# Tuning an antibody against Streptococcus RecO

The target is the DNA repair protein RecO from Streptococcus: MQKTLELMEQGLDYEVLTNIFEIQILSRFGVSLNFHECRFCHRVGLPFDFSFTYSGVLCPEHYDKDERRSHLEPNIPYLLDQFQAVQFSELETISLKSELKKQLRKVIDQIYEEYVGIHLKSKKFIDSLGDWGEILKNKESK

The starting antibody Fv, numbered sequentially along each chain (H: is heavy, L: is light, and RecO residues take no prefix): VH: EVQLQESGPSLVKPSQTLSLTCSVTGDSVTRNYWSWIRKFPGNKLEYMGYINGRGSTNYHPSLKSRISITRDTSKNQYYLQLNSVTTEDTATYYCASISTFVWGAGTTVTVSS VL: DIVLTQSPATLSVTPGDSVSLSCRASQSIFQLLHWYQQKSHESPRLLIKYASSRASGIPSRFSGSGSGTDFTLSINSVETEDFGMYFCQQFLDNTLTFGGGTKLEIK

The predicted pose of the binder on its target:
């Protein structure tokens, strides 16, 4: 948390840092998602799609396991995997295009609604974060 | 085993539309992600775009105004159309499966009057 | 747009040498980087995915490392079949940019 604040002071993209934090804190809500390897064959480095049913990603050979899979752009599951794994102390300057940020916002909101039962930015969610919740409120106010 | 093969004209005049076909065997164009990539003289590679199994496309922003990628599921083929070509569009064009990292052999297209 | 700068442009070596090829991104791309090899008269072949994971069937003399902006492809004890072009590719965003390439050639 302290390192995230230092990166914001260095002028890194606030939206991207928030998304990374939201993915990493899922474990605090008891949510474990697998973005790294296919849920069925465990292969890595493929164009994955996310399956809410299986709480993880599916490779092309296993897309048919979930007809209601998310149909994400192929780079989104990779980004979520990196967000889950990255060390804040190792982050460097990053900038994402607005269309990609909109897609990330949408899928992360769906993850929280489906698995945590919370709308992000709700008072209930902000209060559950403790110190980080207060920081997010202050940064969003302008 | 997935195999891809490009076909189309080797010469196109400036201002015309470049049209290429990728024939796919060993997989269905209704699944996975199917892309076009080109290599310019001097060995520079440029990713052009893809079409997914539902028919949705994603294009490189620099080409978005003149590129179209479509498919024909009954023929198991997908297509590249590049409008208003210039001599700078001279390149070797590859179709490639994002899903399996398999590339076609490539087809060289020259844009010349 | 994300720019990938590969260096050196050409690397002349004797078989048996160990070499390192550099790819630098204009911004952080995490580990979202692939390495490809393209030999003369062939289509590109995937070597490394996710910056460090060897693709299926790739010899262990190839390895990748790096995260953020600086990435390295290493070849321990270059063999004669390794000569050719090497490209990095980012997949952070939908531009899917390639680097300019490094030519590995016999000295």

All structures and binding outcomes here are computed predictions, untested by experiment.

## Round 1

Suppose H:Y33->W/L:F91->Y were present. Would the antibody become a poorer binder? No, it is predicted to be about as good as before.

H:Y33 lies against P47, Y63 and P74 and hydrogen-bonds to the L72 backbone. Tryptophan, lacking the hydroxyl, rests on E73 and P74. The ring at L:91 moves from Y78 to P74 and N75, and H:N58 loses its hydrogen bond to E73. The trades appear to cancel, and the starting design stays.

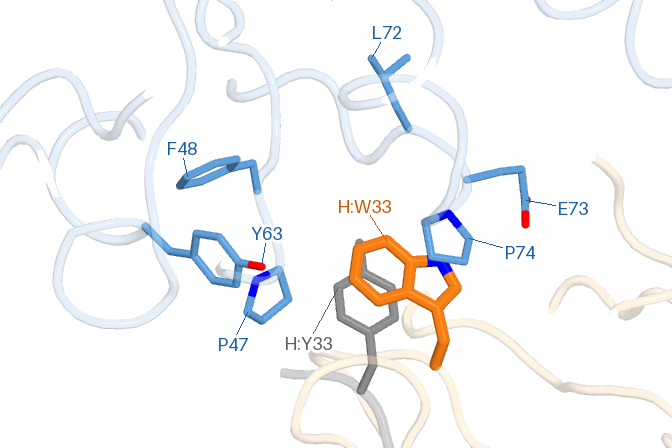
H:Y33->W near Y63, L72, E73 and P74, with the old side chain gray, the new one orange and target residues blue. These views use one predicted model apiece and draw its polar contacts as dashes; some don't hold up in repeat predictions, and the text doesn't count them.

## Round 2

Would the H:Y33->Q/L:L92->F variant outcompete the starting design? No, it is predicted to lose badly.

Glutamine removes the H:33 ring, while phenylalanine may crowd the spot where L:L92 fits against the target's L79 and L96. The variant cannot be placed reliably on RecO, so both explanations are guesses.

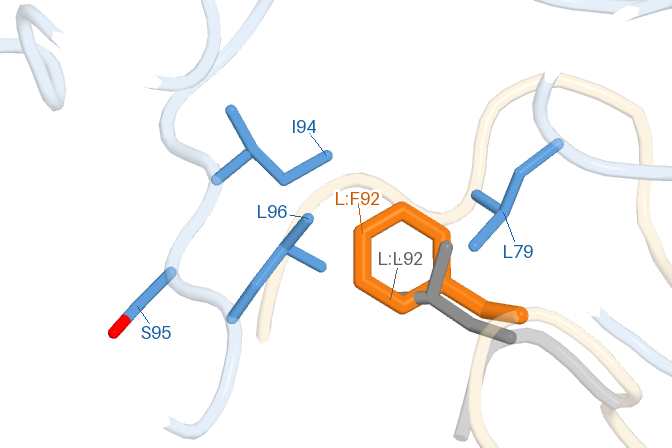
L:L92->F, overlaid on the earlier design's pose, near L79, I94 and L96.

## Round 3

Is binding better after H:Y33->V/H:N58->G, or not? It is not: predicted binding is far worse.

Valine is much shorter than the tyrosine that reaches L72, and glycine removes the amide that bonds to E73 and may loosen the backbone. No dependable complex emerges to show which matters.

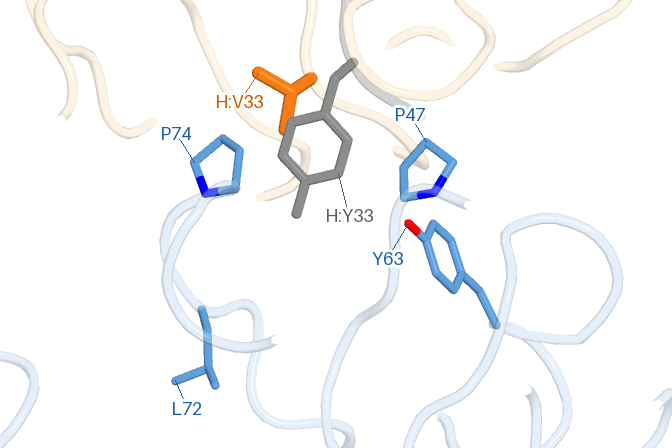
H:Y33->V beside P47, Y63, L72 and P74.

## Round 4

Does the L:F30->Y/L:Y50->S variant still hold onto RecO as well as before? No, its predicted grip is far weaker.

L:F30 sits in a largely hydrophobic patch formed by L79, Q82, F83, V86, L91 and I94, where a hydroxyl could be costly to bury. Serine at L:50 removes a ring that covers G45 and Y78. Either could hurt, but the variant's position is too uncertain to tell.

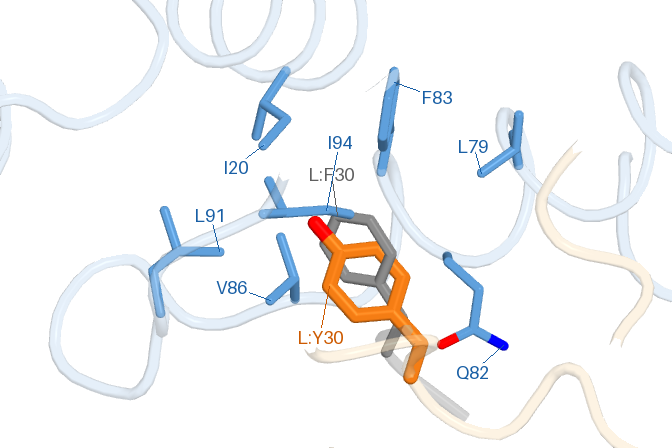
L:F30->Y among L79, Q82, F83, V86 and I94.

## Round 5

Suppose the antibody carried L:F30->P/L:L32->R. Would it bind more poorly? Yes, far more poorly, the prediction says.

Proline takes the ring out of that same patch and constrains the loop. Arginine puts a charge where L:L32 nestles against Y78, L79 and Q82. Both plausibly spoil hydrophobic packing, though there is no trustworthy pose to check.

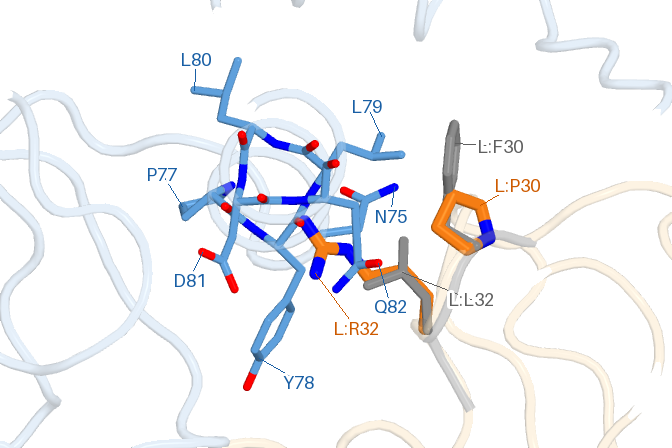
L:F30->P/L:L32->R, superimposed on the earlier design's pose, near N75, Y78, L79 and Q82.

## Round 6

Would H:I98->T/L:Q31->K outcompete the starting design, still the best so far? Yes, it is predicted to, and both mutations carry forward.

The contacts do not explain the gain. Threonine at H:98 only grazes P47, as isoleucine does, and lysine at L:31 touches Q82 less than the glutamine it replaces.

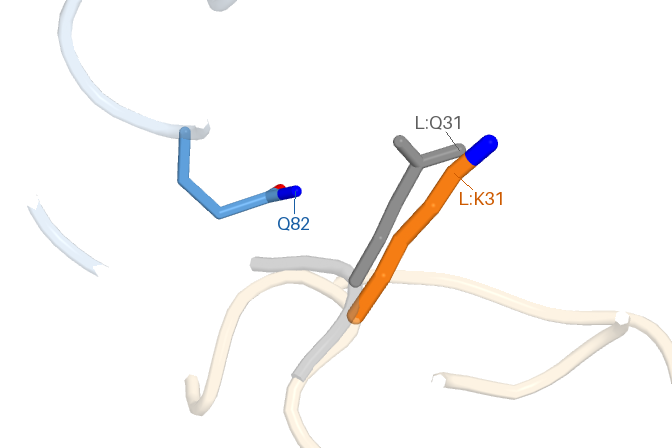
L:Q31->K next to Q82.

## Round 7

Is binding better after H:Y33->I/L:F30->W, or not? Better, yes, in the prediction, making this the best design so far.

Isoleucine gives up P74 and the L72 backbone bond to lean on E73. Tryptophan keeps L79, Q82 and I94 while exchanging F83 and V86 for Y78, and its broad ring may suit this helical surface.

The whole antibody also shifts. H:R31 gains a salt bridge to D64, a backbone hydrogen bond to R69 and contact with Y63, while L:S28 leaves E92 and T93, and H:R54 loses its bond to H71. The benefit could come from either mutation or the new seating.

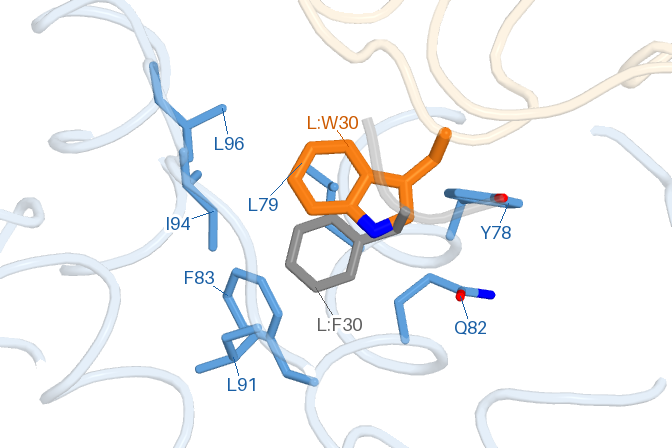
L:F30->W among Y78, L79, Q82, F83 and I94.

## Round 8

Does H:Y50->G/L:D93->K hold on as well as the best design so far? No, it is expected to hold on far less well.

Glycine deletes a tyrosine that both rests on E73 and hydrogen-bonds to it. L:D93 lies against K97, so a lysine there could bring two positive charges together. Without a reliable pose, lost packing and repulsion remain only suspects.

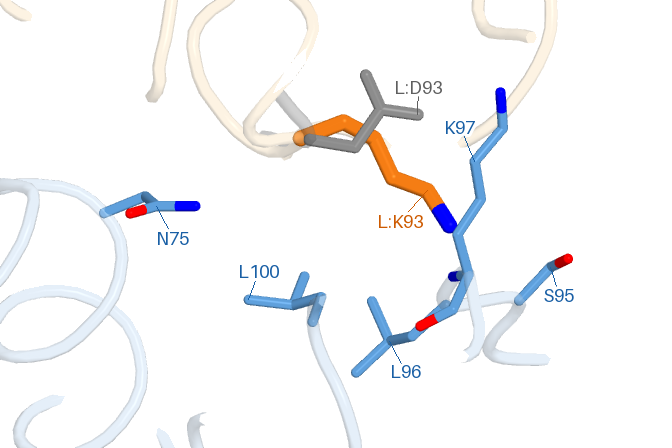
L:D93->K, placed on the earlier design's pose, near S95, L96 and K97.

## Round 9

Suppose H:I33->Y/H:R54->S were introduced. Would the result be a poorer binder? Yes, a much poorer one by prediction.

The restored tyrosine recovers P74 and the L72 bond. Serine still touches H71 but lacks arginine's bond to the R69 backbone. Elsewhere, H:R31 lets go of Y63 and R69, L:W30 swaps Y78 for F83, and L:K49 picks up G45. The pair may undo part of the round 7 seating, though neither mutation can be singled out.

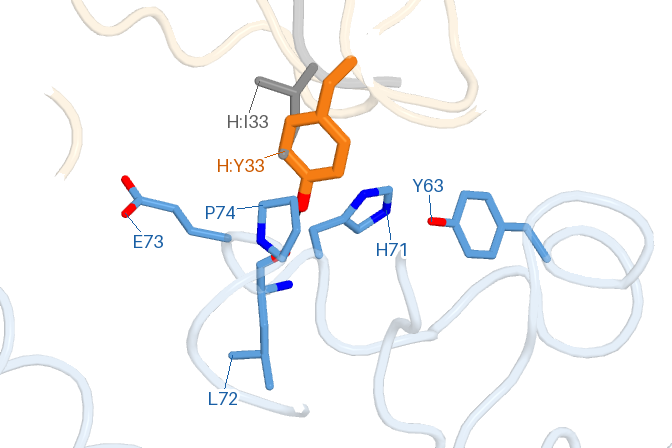
H:I33->Y beside L72, E73 and P74.

## Round 10

Would H:S99->Y/L:L96->K outcompete the round 7 design? Yes, the prediction favors it, and both mutations are kept.

H:S99 only brushes the target. Tyrosine reaches Y63 and P74 and hydrogen-bonds to the L72 backbone, much as H:Y33 does in the starting design. At L:96, a leucine with no consistent contact becomes a lysine salt-bridged to E73. Both look useful, but their contributions cannot be separated.

Nearby, H:N52 settles against H71 and H:R54 bonds to the R68 backbone, while H:Y50 loses its E73 hydrogen bond and H:R31 leaves P60 and Y63.

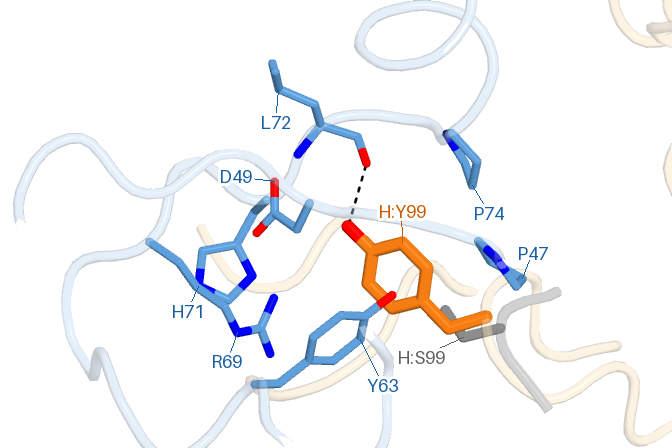
H:S99->Y near P47, Y63, L72 and P74.

## Round 11

Is binding better after H:N52->D/H:G53->A, or not? No, it is computed to be worse than in round 10.

H:N52 lies against H71 and hydrogen-bonds to its backbone. Aspartate, whose charged side chain cannot donate such a bond, hardly meets H71. Alanine adds contact there and L:D93 gains a salt bridge to K97, but H:R54 loses its R68 bond. Disturbed backbone recognition may outweigh the additions.

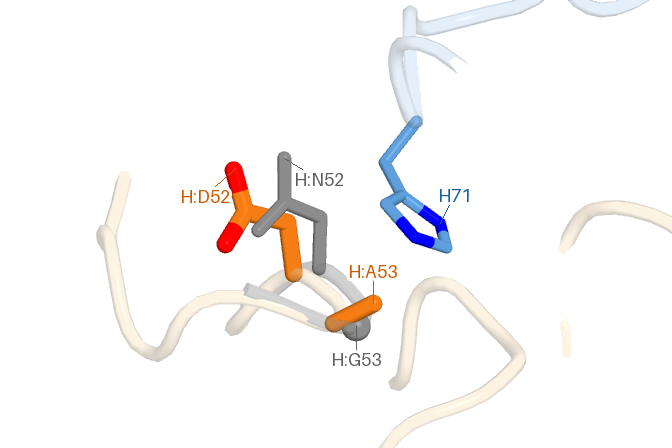
H:N52->D/H:G53->A alongside H71.

## Round 12

Does the L:S28->D/L:N94->A variant hold on as well as the best design so far? No, its modelled hold is weaker.

Neither serine nor aspartate at L:28 makes lasting contact, and alanine at L:94 loses only a faint touch on E99. H:N58 also loses its hydrogen bond to E99, but these small changes do not clearly explain the decline.

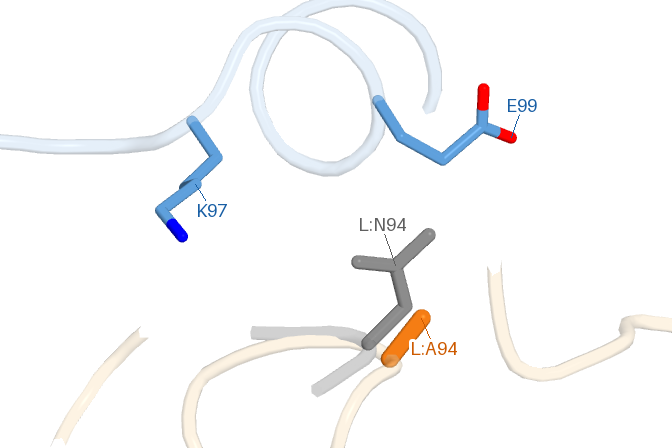
L:N94->A near K97 and E99.

## Round 13

Suppose H:R54->I/H:N58->Y were present. Would binding suffer? No, it is predicted to be about the same, so the round 10 design stays.

Isoleucine keeps contact with H71 but cannot make arginine's bonds to the R68 and R69 backbone. Tyrosine rests against E99 in place of asparagine's hydrogen bond. Those bonds seem dispensable, or the new packing compensates.

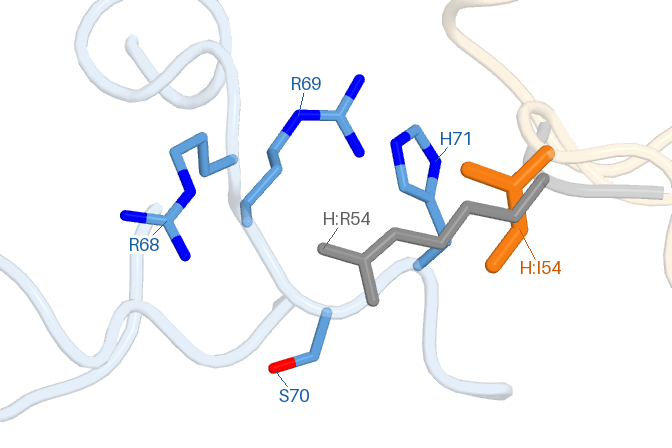
H:R54->I beside R68, R69 and H71.

## Round 14

Would H:N58->D/L:L32->I outcompete the best design so far? Plausibly not: they look evenly matched in the prediction, and neither mutation is kept.

Aspartate replaces the E99 hydrogen bond with a negative charge close to E73 and E99, yet the pair shows no clear penalty. Isoleucine loses N75 but retains Y78 and L79, which may be the contacts that matter for a hydrophobic residue here.

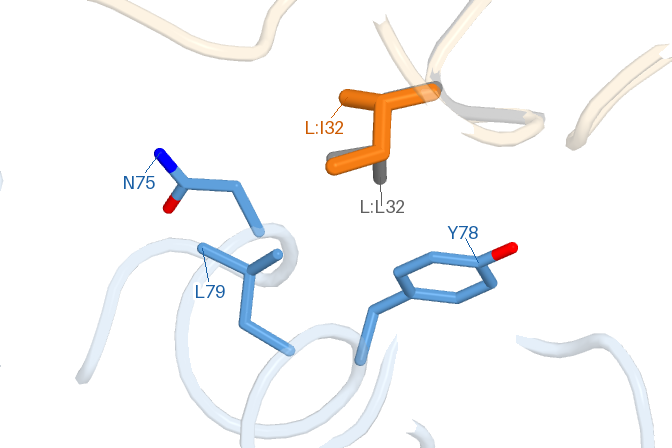
L:L32->I against N75, Y78 and L79.

## What RecO wants from a binder

The best design overall comes from round 10 and is predicted to bind far better than the start. It carries H:Y33->I/H:I98->T/H:S99->Y and L:F30->W/L:Q31->K/L:L96->K.

Its sequence: VH: EVQLQESGPSLVKPSQTLSLTCSVTGDSVTRNIWSWIRKFPGNKLEYMGYINGRGSTNYHPSLKSRISITRDTSKNQYYLQLNSVTTEDTATYYCASTYTFVWGAGTTVTVSS VL: DIVLTQSPATLSVTPGDSVSLSCRASQSIWKLLHWYQQKSHESPRLLIKYASSRASGIPSRFSGSGSGTDFTLSINSVETEDFGMYFCQQFLDNTKTFGGGTKLEIK

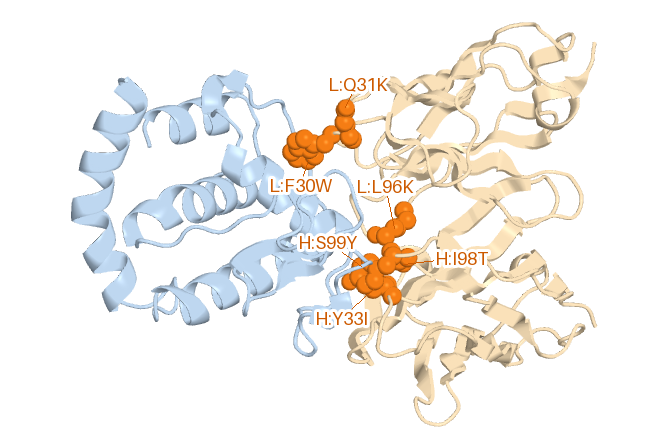
The final complex, with RecO pale blue, the antibody pale orange and side chains that differ from the start as orange spheres.

Every mutation comes paired with another, so individual preferences are inferences. On the light chain, the predictions favor hydrophobic cover over Y78, L79 and their neighbors: aromatic rings at L:30 and L:50, leucine or isoleucine at L:32, and leucine at L:92. Around that patch they favor complementary charges, with L:K96 meeting E73, H:R31 meeting D64, and L:D1 and L:D93 beside K97.

On the heavy chain, they favor a tyrosine at H:99 that reaches Y63, P74 and the L72 backbone, with H:I33 and H:Y50 against E73 and the H:N52 amide at H71. H:58 looks more forgiving, and H:54 accepts isoleucine when H:58 is tyrosine.

The predictions argue against stripping the rings from H:50, L:30 or L:50, putting charge or extra bulk at L:32 or L:92, and facing K97 with another lysine. They also disfavor the tested pairs that disturb H:52 and H:53 or shrink H:54 to serine, so that loop is best kept in close contact with H71.